Biochemist: This site on phloem protein 2, from rosids, mixes tryptophans and tyrosines with charged side chains, mostly in loops. How does a binder cover those rings while accommodating the charges beside them?

The target sequence is: MGSLLLFQKYWVDKNSKNSFFLYARSLSILWGEDKRYWQWRRIQETSDEVIEVNELLDVCWLDVTGKFETASLSPGTLYELAFVVKIMKDSAYGWEAPVDVELTLPNGTKQEHKENMKEKPRGNWIEIPVGEFVTSPENIGEIKFSIYRHDGLWKRGLVVKGITIRPKY

The starting minibinder, of 70 residues, is: MAEMFKKEAARIKREAKGVSPKKRAGIKKILGSMAQNIKSLKANAGDPAKVEEYTNRLDFNVHMAEMLLQ

Backbone model:
Amino acid sequence: MGSLLLFQKYWVDKNSKNSFFLYARSLSILWGEDKRYWQWRRIQETSDEVIEVNELLDVCWLDVTGKFETASLSPGTLYELAFVVKIMKDSAYGWEAPVDVELTLPNGTKQEHKENMKEKPRGNWIEIPVGEFVTSPENIGEIKFSIYRHDGLWKRGLVVKGITIRPKY
Amino acid sequence: MAEMFKKEAARIKREAKGVSPKKRAGIKKILGSMAQNIKSLKANAGDPAKVEEYTNRLDFNVHMAEMLLQ
Repeated sequence: MGSLLLFQKYWVDKNSKNSFFLYARSLSILWGEDKRYWQWRRIQETSDEVIEVNELLDVCWLDVTGKFETASLSPGTLYELAFVVKIMKDSAYGWEAPVDVELTLPNGTKQEHKENMKEKPRGNWIEIPVGEFVTSPENIGEIKFSIYRHDGLWKRGLVVKGITIRPKY
Repeated sequence: MAEMFKKEAARIKREAKGVSPKKRAGIKKILGSMAQNIKSLKANAGDPAKVEEYTNRLDFNVHMAEMLLQ
């Protein structure tokens, strides 16, 4: 019970650019603390590190949102964001319809698209692309990102690990 | 339990007349989900695990509708 919980990971990549991973505990997960709908689980990230991921048990409104201050990123650099999730092989249901992903830049500009969850691999961590931007002066500030689906279709078996924010080459 | 959620659905439907068209469309979807979950709750009344499952879904439905009604 005394393991240190990681909120984020920071590193410098092979091109000396700042890179981040925000773990699920850093995200706003609608009803994510209600054990009827979501279950926090501990997993071994490395031999020395334990992280928490959140497993969707049964909701019809999926809503996972986060924010990040881009001043921490390397300047003049193209960045890409992707949620890192797993769709459980044996217990997942409700993924026939696509989900929405959105990136909101500091000036309010939005990048949106739908992601087809039906055809994505089950059982392994996968990336769900969200958007990209260059860290030019107009993009210094808070970005917001989300993966969501607000409908009446009950969903199960999405495990949220976090979101990566890294240079795109 | 089913009758309580039927009363909640009727209340939500009445109150939805006072919200924006976008919110009403969302509430209409929630009410459809509630109707299905109420039917399932009744059909599975003898199965405690199913009763719990559909009750939890109905609670979720009500909370989402309440968010839209605000």

Structural biologist: It approaches mainly with its third helix, with some help from the second. Nothing here is measured in a lab, as every structure and every effect is a computed prediction.

Biochemist: Take each mutant against the running best, initially the starting design. What does Lys29Ile do?

Structural biologist: Lys29, in the binder's second helix, has no steady contact with the target. The mutation is predicted to be beneficial and is carried forward. Ile29 rests against target Asp151, probably because a compact side chain settles at this edge more readily than a flexible lysine.

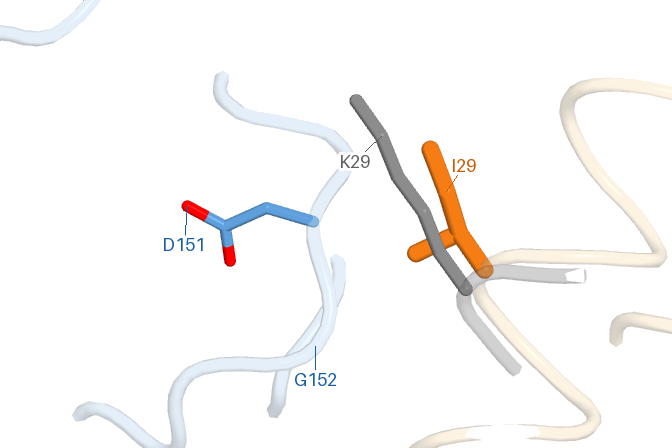
Lys29Ile is shown with target Asp151 and Gly152, the old side chain in gray, the new in orange and target residues in blue. These views use one predicted model apiece and draw its polar contacts as dashes; some don't hold up in repeat predictions, and the text doesn't count them.

Biochemist: And Arg57Lys, in the third helix?

Structural biologist: Arg57 lies against target Asp58 and Trp154, forms a salt bridge with that aspartate and hydrogen-bonds to target Tyr93. The mutant is predicted to bind far more weakly, and no reliable pose emerges. Lysine keeps the charge, so the site seems to need arginine's flat guanidinium group, which can donate hydrogen bonds in several directions.

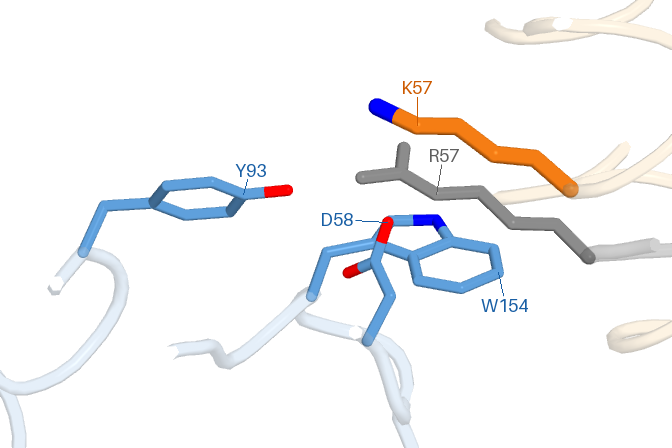
Arg57Lys is shown with target Asp58, Tyr93 and Trp154.

Biochemist: What about Phe60Ile?

Structural biologist: Phe60 reaches from the third helix in among target Trp31, Tyr37, Val59, Cys60, Trp61 and Trp154, and its backbone hydrogen-bonds to Tyr37. Isoleucine is predicted to be strongly deleterious, leaving the binder's placement uncertain. A short side chain that branches close to the backbone may fit this pocket poorly.

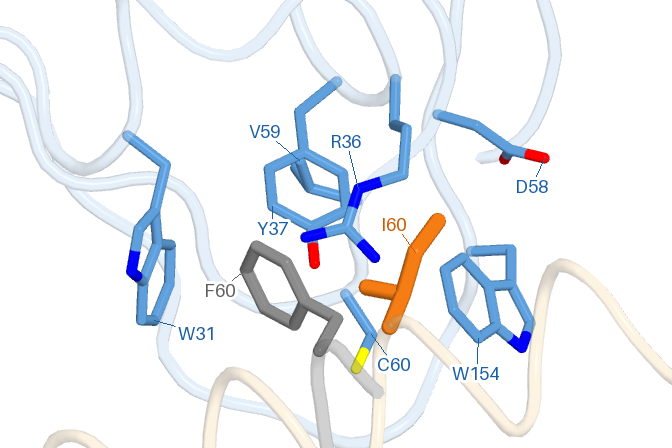
Phe60Ile is shown among target residues including Trp31, Tyr37, Val59, Cys60 and Trp154.

Biochemist: How does Arg57Phe fare?

Structural biologist: It replaces the arginine that engages target Asp58, Tyr93 and Trp154. Predicted binding is much weaker, with no dependable pose. Phenylalanine offers a flat face but neither charge nor side-chain hydrogen bonds, which suggests that flatness alone is insufficient.

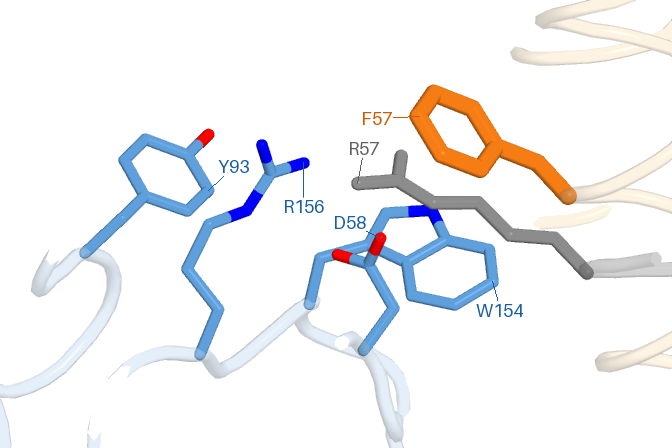
Arg57Phe appears with target Asp58, Tyr93, Trp154 and Arg156.

Biochemist: Suppose Ser33Gln and Asn56Ile come together.

Structural biologist: Ser33, in the second helix, hydrogen-bonds to target Trp154. Asn56, in the third, leans on target Arg36 and makes a backbone hydrogen bond to Tyr37. The pair is predicted to be highly deleterious, and the complex cannot be modelled with confidence. Glutamine may be too long, or isoleucine ill suited beside an arginine, but their effects cannot be separated.

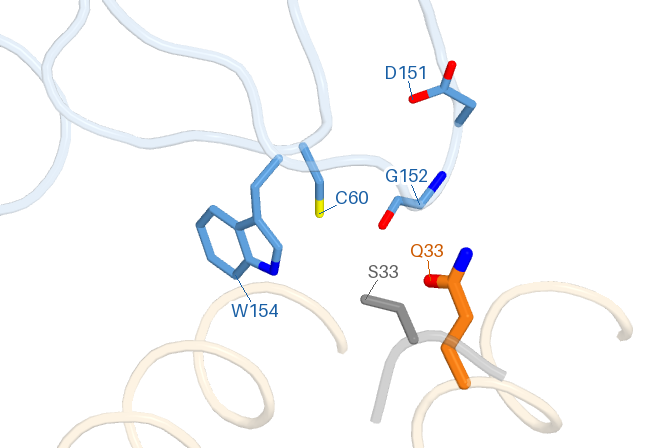
Ser33Gln is shown with target Cys60, Asp151, Gly152 and Trp154.

Biochemist: What happens with Met64Ile?

Structural biologist: Met64, in the third helix, covers target Leu30, Trp31 and Trp61. This mutant is predicted to bind far more tightly and becomes the running best. Ile64 keeps Leu30 and Trp61 but gives up Trp31. Elsewhere, binder Ile30 now meets Trp61, and binder Glu53 forms a salt bridge with target Arg156, although that positive charge also lies near binder Arg57. The shorter, stiffer side chain plausibly lets both helices seat better.

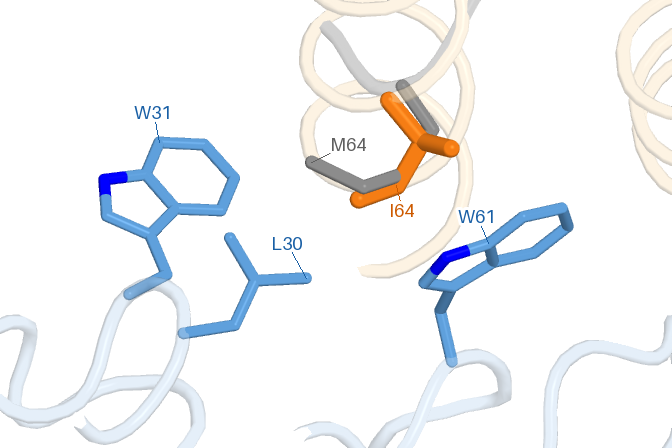
Met64Ile is shown with target Leu30, Trp31 and Trp61.

Biochemist: And Ile64Trp at that same position?

Structural biologist: Ile64 sits against target Leu30 and Trp61. Tryptophan there is predicted to be severely deleterious. There is no trustworthy pose to inspect, but the indole is probably too bulky for the space.

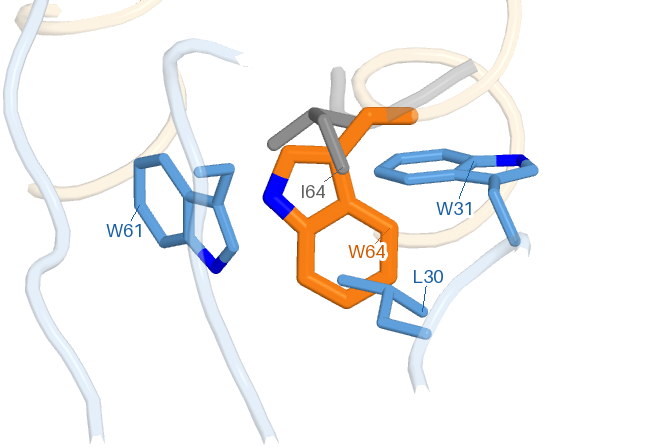
Ile64Trp appears beside target Leu30, Trp31 and Trp61.

Biochemist: What does Asn37Glu change?

Structural biologist: Asn37, in the second helix, only grazes target Trp154. The mutation is predicted to be neutral and is not kept. Glu37 lies against Trp154 and hydrogen-bonds to it, and binder Asn61 also settles against that residue. The cost of stripping water from a carboxylate may cancel those gains.

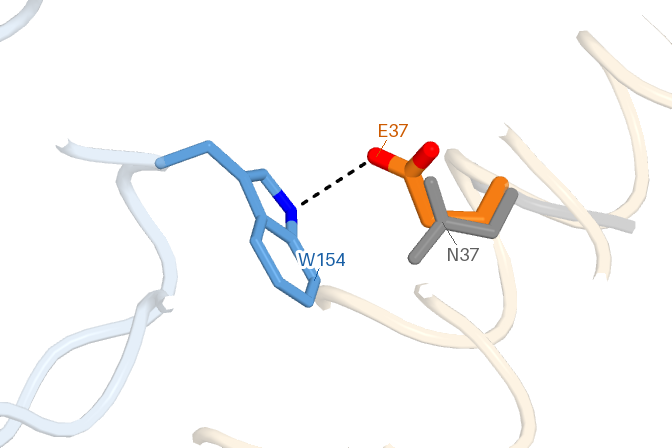
Asn37Glu is shown with target Trp154.

Biochemist: How about Met67Gly?

Structural biologist: Met67, near the end of the third helix, touches target Leu30. Predicted binding is about the same, so methionine stays. Glycine makes no lasting contact, which suggests that this peripheral packing contributes little.

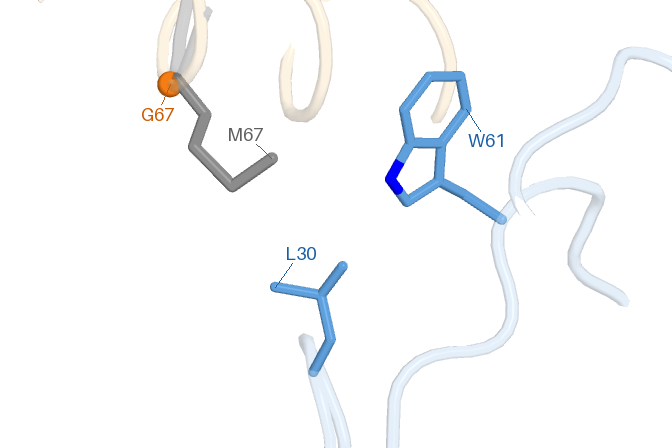
Met67Gly appears with target Leu30 and Trp61.

Biochemist: What is the effect of Asp59Pro?

Structural biologist: Asp59, within the third helix, forms a salt bridge with target Arg36. The mutant is predicted to bind much more weakly. Pro59 only brushes Arg36 and Tyr37, and binder Ile64 and Met67 both lose target Leu30, while binder Glu53 no longer lies near target Asp58. Proline lacks the amide hydrogen that a helix needs, so these scattered changes may reflect a distorted backbone.

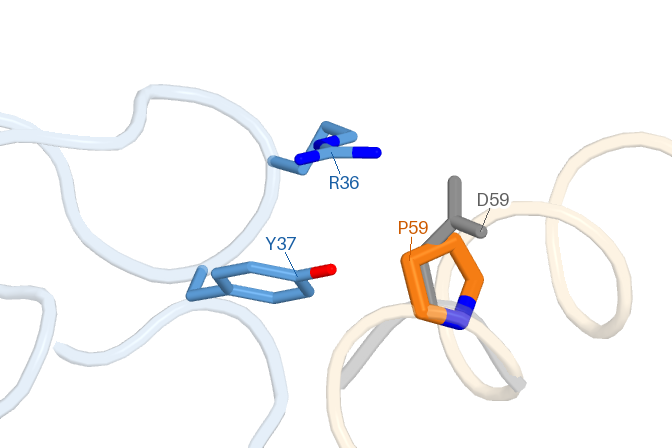
Asp59Pro is shown with target Arg36 and Tyr37.

Biochemist: And Glu53Leu together with Asp59His?

Structural biologist: Glu53, also in the third helix, pairs with target Arg156 but sits near the like charge of target Asp58. Asp59 pairs with target Arg36. The combination is predicted to be beneficial, and both mutations join the running best. Leu53 makes only glancing contact with Asp58, as does His59 with Arg36 and Tyr37. Both salt bridges are gone, but binder Arg57 is no longer close to Arg156. Relief of repulsion may outweigh the lost pairs, though neither mutation can be credited alone.

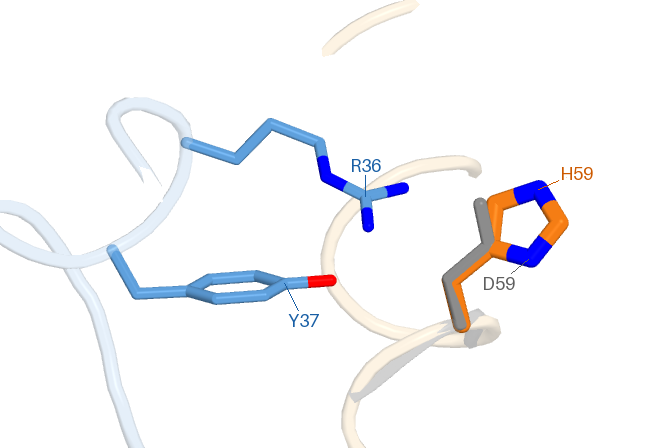
Asp59His appears beside target Arg36 and Tyr37.

Biochemist: What does Phe60Gln do?

Structural biologist: Phe60 still occupies the pocket lined by target Trp31, Tyr37, Val59, Cys60, Trp61 and Trp154. Glutamine is predicted to be neutral, and the running best keeps phenylalanine. Gln60 stops packing against Cys60 and Trp61 but retains the other contacts and adds a hydrogen bond to the Cys60 backbone. Binder Ile64 and Met67 gain Trp31, and Met67 also reaches Trp61, while binder Ile29 and Ile30 lose their contacts. Unlike isoleucine, tried in an earlier background, glutamine is unbranched near the backbone and ends in a flat group, which may let it stand in for the ring.

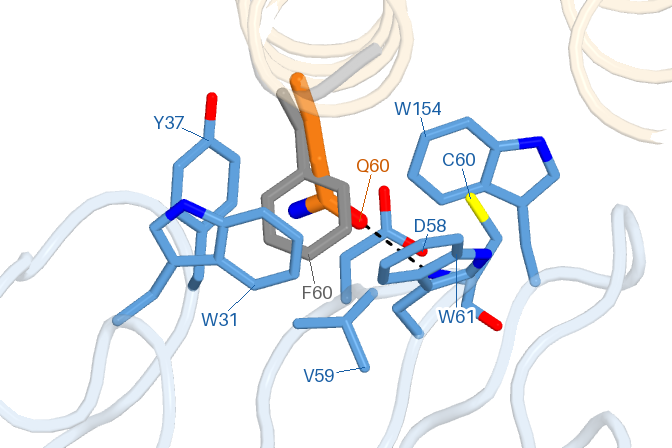
Phe60Gln is shown among target residues including Trp31, Tyr37, Cys60, Trp61 and Trp154.

Biochemist: How do Ile30Val and Arg57Leu fare as a pair?

Structural biologist: Ile30, in the second helix, touches target Trp61, while Arg57 holds target Asp58, Tyr93 and Trp154. The predicted effect is strongly deleterious, with no convincing pose. Losing the arginine's polar contacts would fit the other replacements there, but the shorter valine may contribute too.

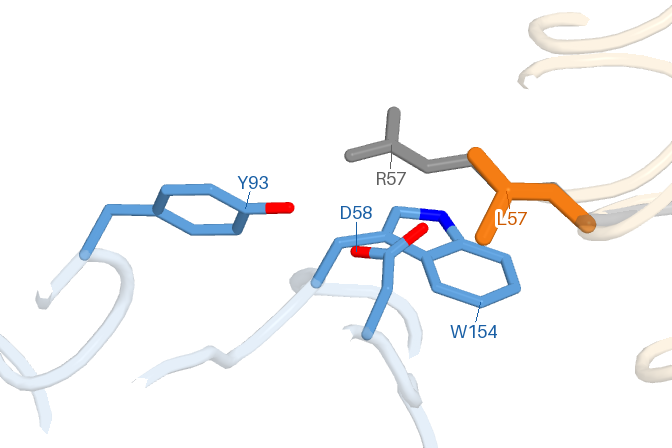
Arg57Leu is shown with target Asp58, Tyr93 and Trp154, with the mutant laid onto the earlier design's pose.

Biochemist: What about Asn37Arg with Ile64Thr?

Structural biologist: Asn37 skims target Trp154, and Ile64 contacts target Leu30 and Trp61. This mutant is predicted to bind more weakly. Arg37 still hardly reaches Trp154, whereas Thr64 keeps Trp61, loses Leu30 and hydrogen-bonds to target Trp31. That bond may be poor compensation for hydrophobic packing, although the added positive charge could also matter.

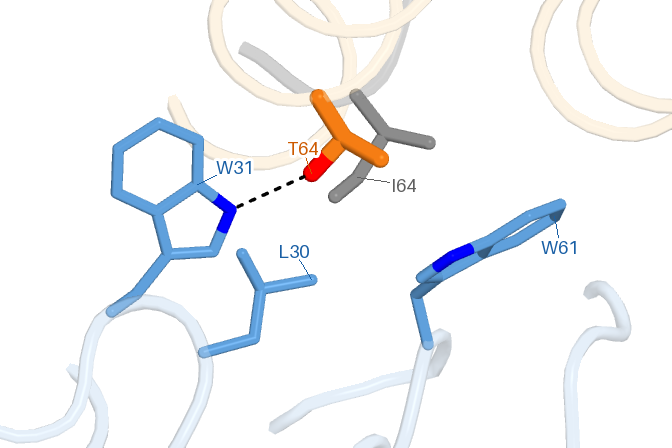
Ile64Thr appears with target Leu30, Trp31 and Trp61.

Biochemist: And His63Tyr with Ile64Tyr?

Structural biologist: His63 rests on target Trp31, and its third-helix neighbour Ile64 on target Leu30 and Trp61. Together the tyrosines are predicted to be very deleterious, and the binder has no reliable placement. Crowding is a likely cause, as with Ile64Trp, but the share of His63Tyr is unknown.

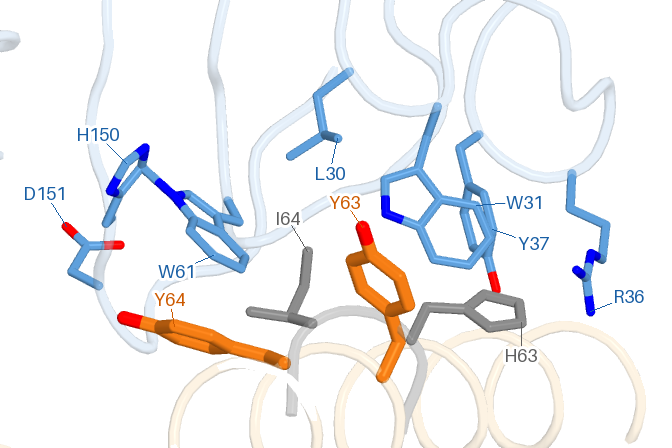
His63Tyr and Ile64Tyr are shown with target residues including Leu30, Trp31, Tyr37 and Trp61.

Biochemist: What happens with His59Asp and Asn61Leu?

Structural biologist: Both sit in the third helix and touch the target only lightly, His59 at Arg36 and Tyr37, and Asn61 at Cys60 and Trp154. Weaker binding is predicted, so neither is kept. Asp59 restores the salt bridge with Arg36, and Leu61 lies against Trp154. Those contacts look favorable and do not explain the result.

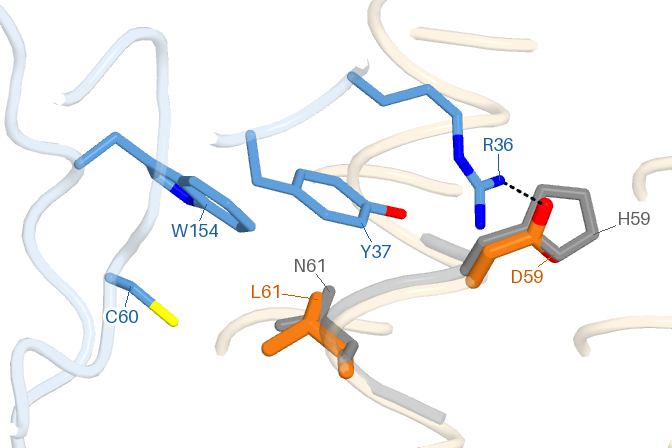
His59Asp and Asn61Leu are shown with target Arg36, Tyr37, Cys60 and Trp154.

Biochemist: Which design ranks highest overall?

Structural biologist: The one carrying Lys29Ile, Glu53Leu, Asp59His and Met64Ile. Its interface is modelled with confidence, and it is predicted to bind far more tightly than the start.

Its sequence is: MAEMFKKEAARIKREAKGVSPKKRAGIKIILGSMAQNIKSLKANAGDPAKVELYTNRLHFNVHIAEMLLQ

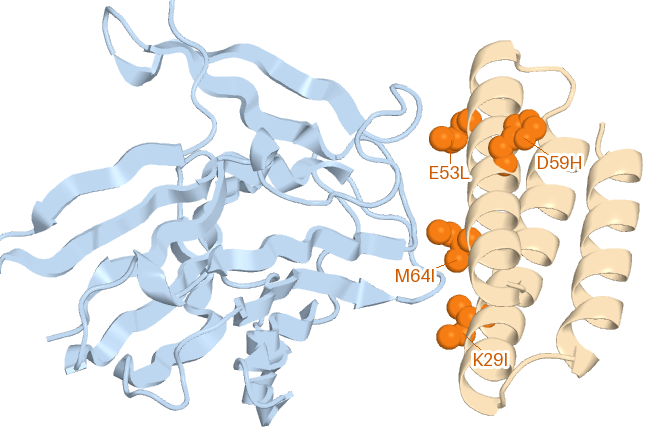
The whole final complex is shown with the target in pale blue, the binder in pale orange and the side chains that differ from the start as orange spheres.

Biochemist: So what does this target want from a binder?

Structural biologist: The predictions favor an interface built on binder positions 57, 60 and 64. Position 57 calls for arginine, to engage target Asp58, Tyr93 and Trp154 at once. Position 60 suits a flat-ended side chain that reaches into the aromatic pocket, either phenylalanine or glutamine. Position 64 prefers compact, hydrophobic isoleucine against target Leu30 and Trp61. Around them, binder Ile29 meets target Asp151, Asn56 meets Arg36 and Tyr37, His63 covers Trp31, and Ile30 and Leu68 rest on Trp61.

The predictions argue against replacing Arg57, and against isoleucine at 60, large rings at 64 or proline at 59. At the rim, an extra hydrogen bond or salt bridge does not reliably help, and keeping like charges apart may matter more.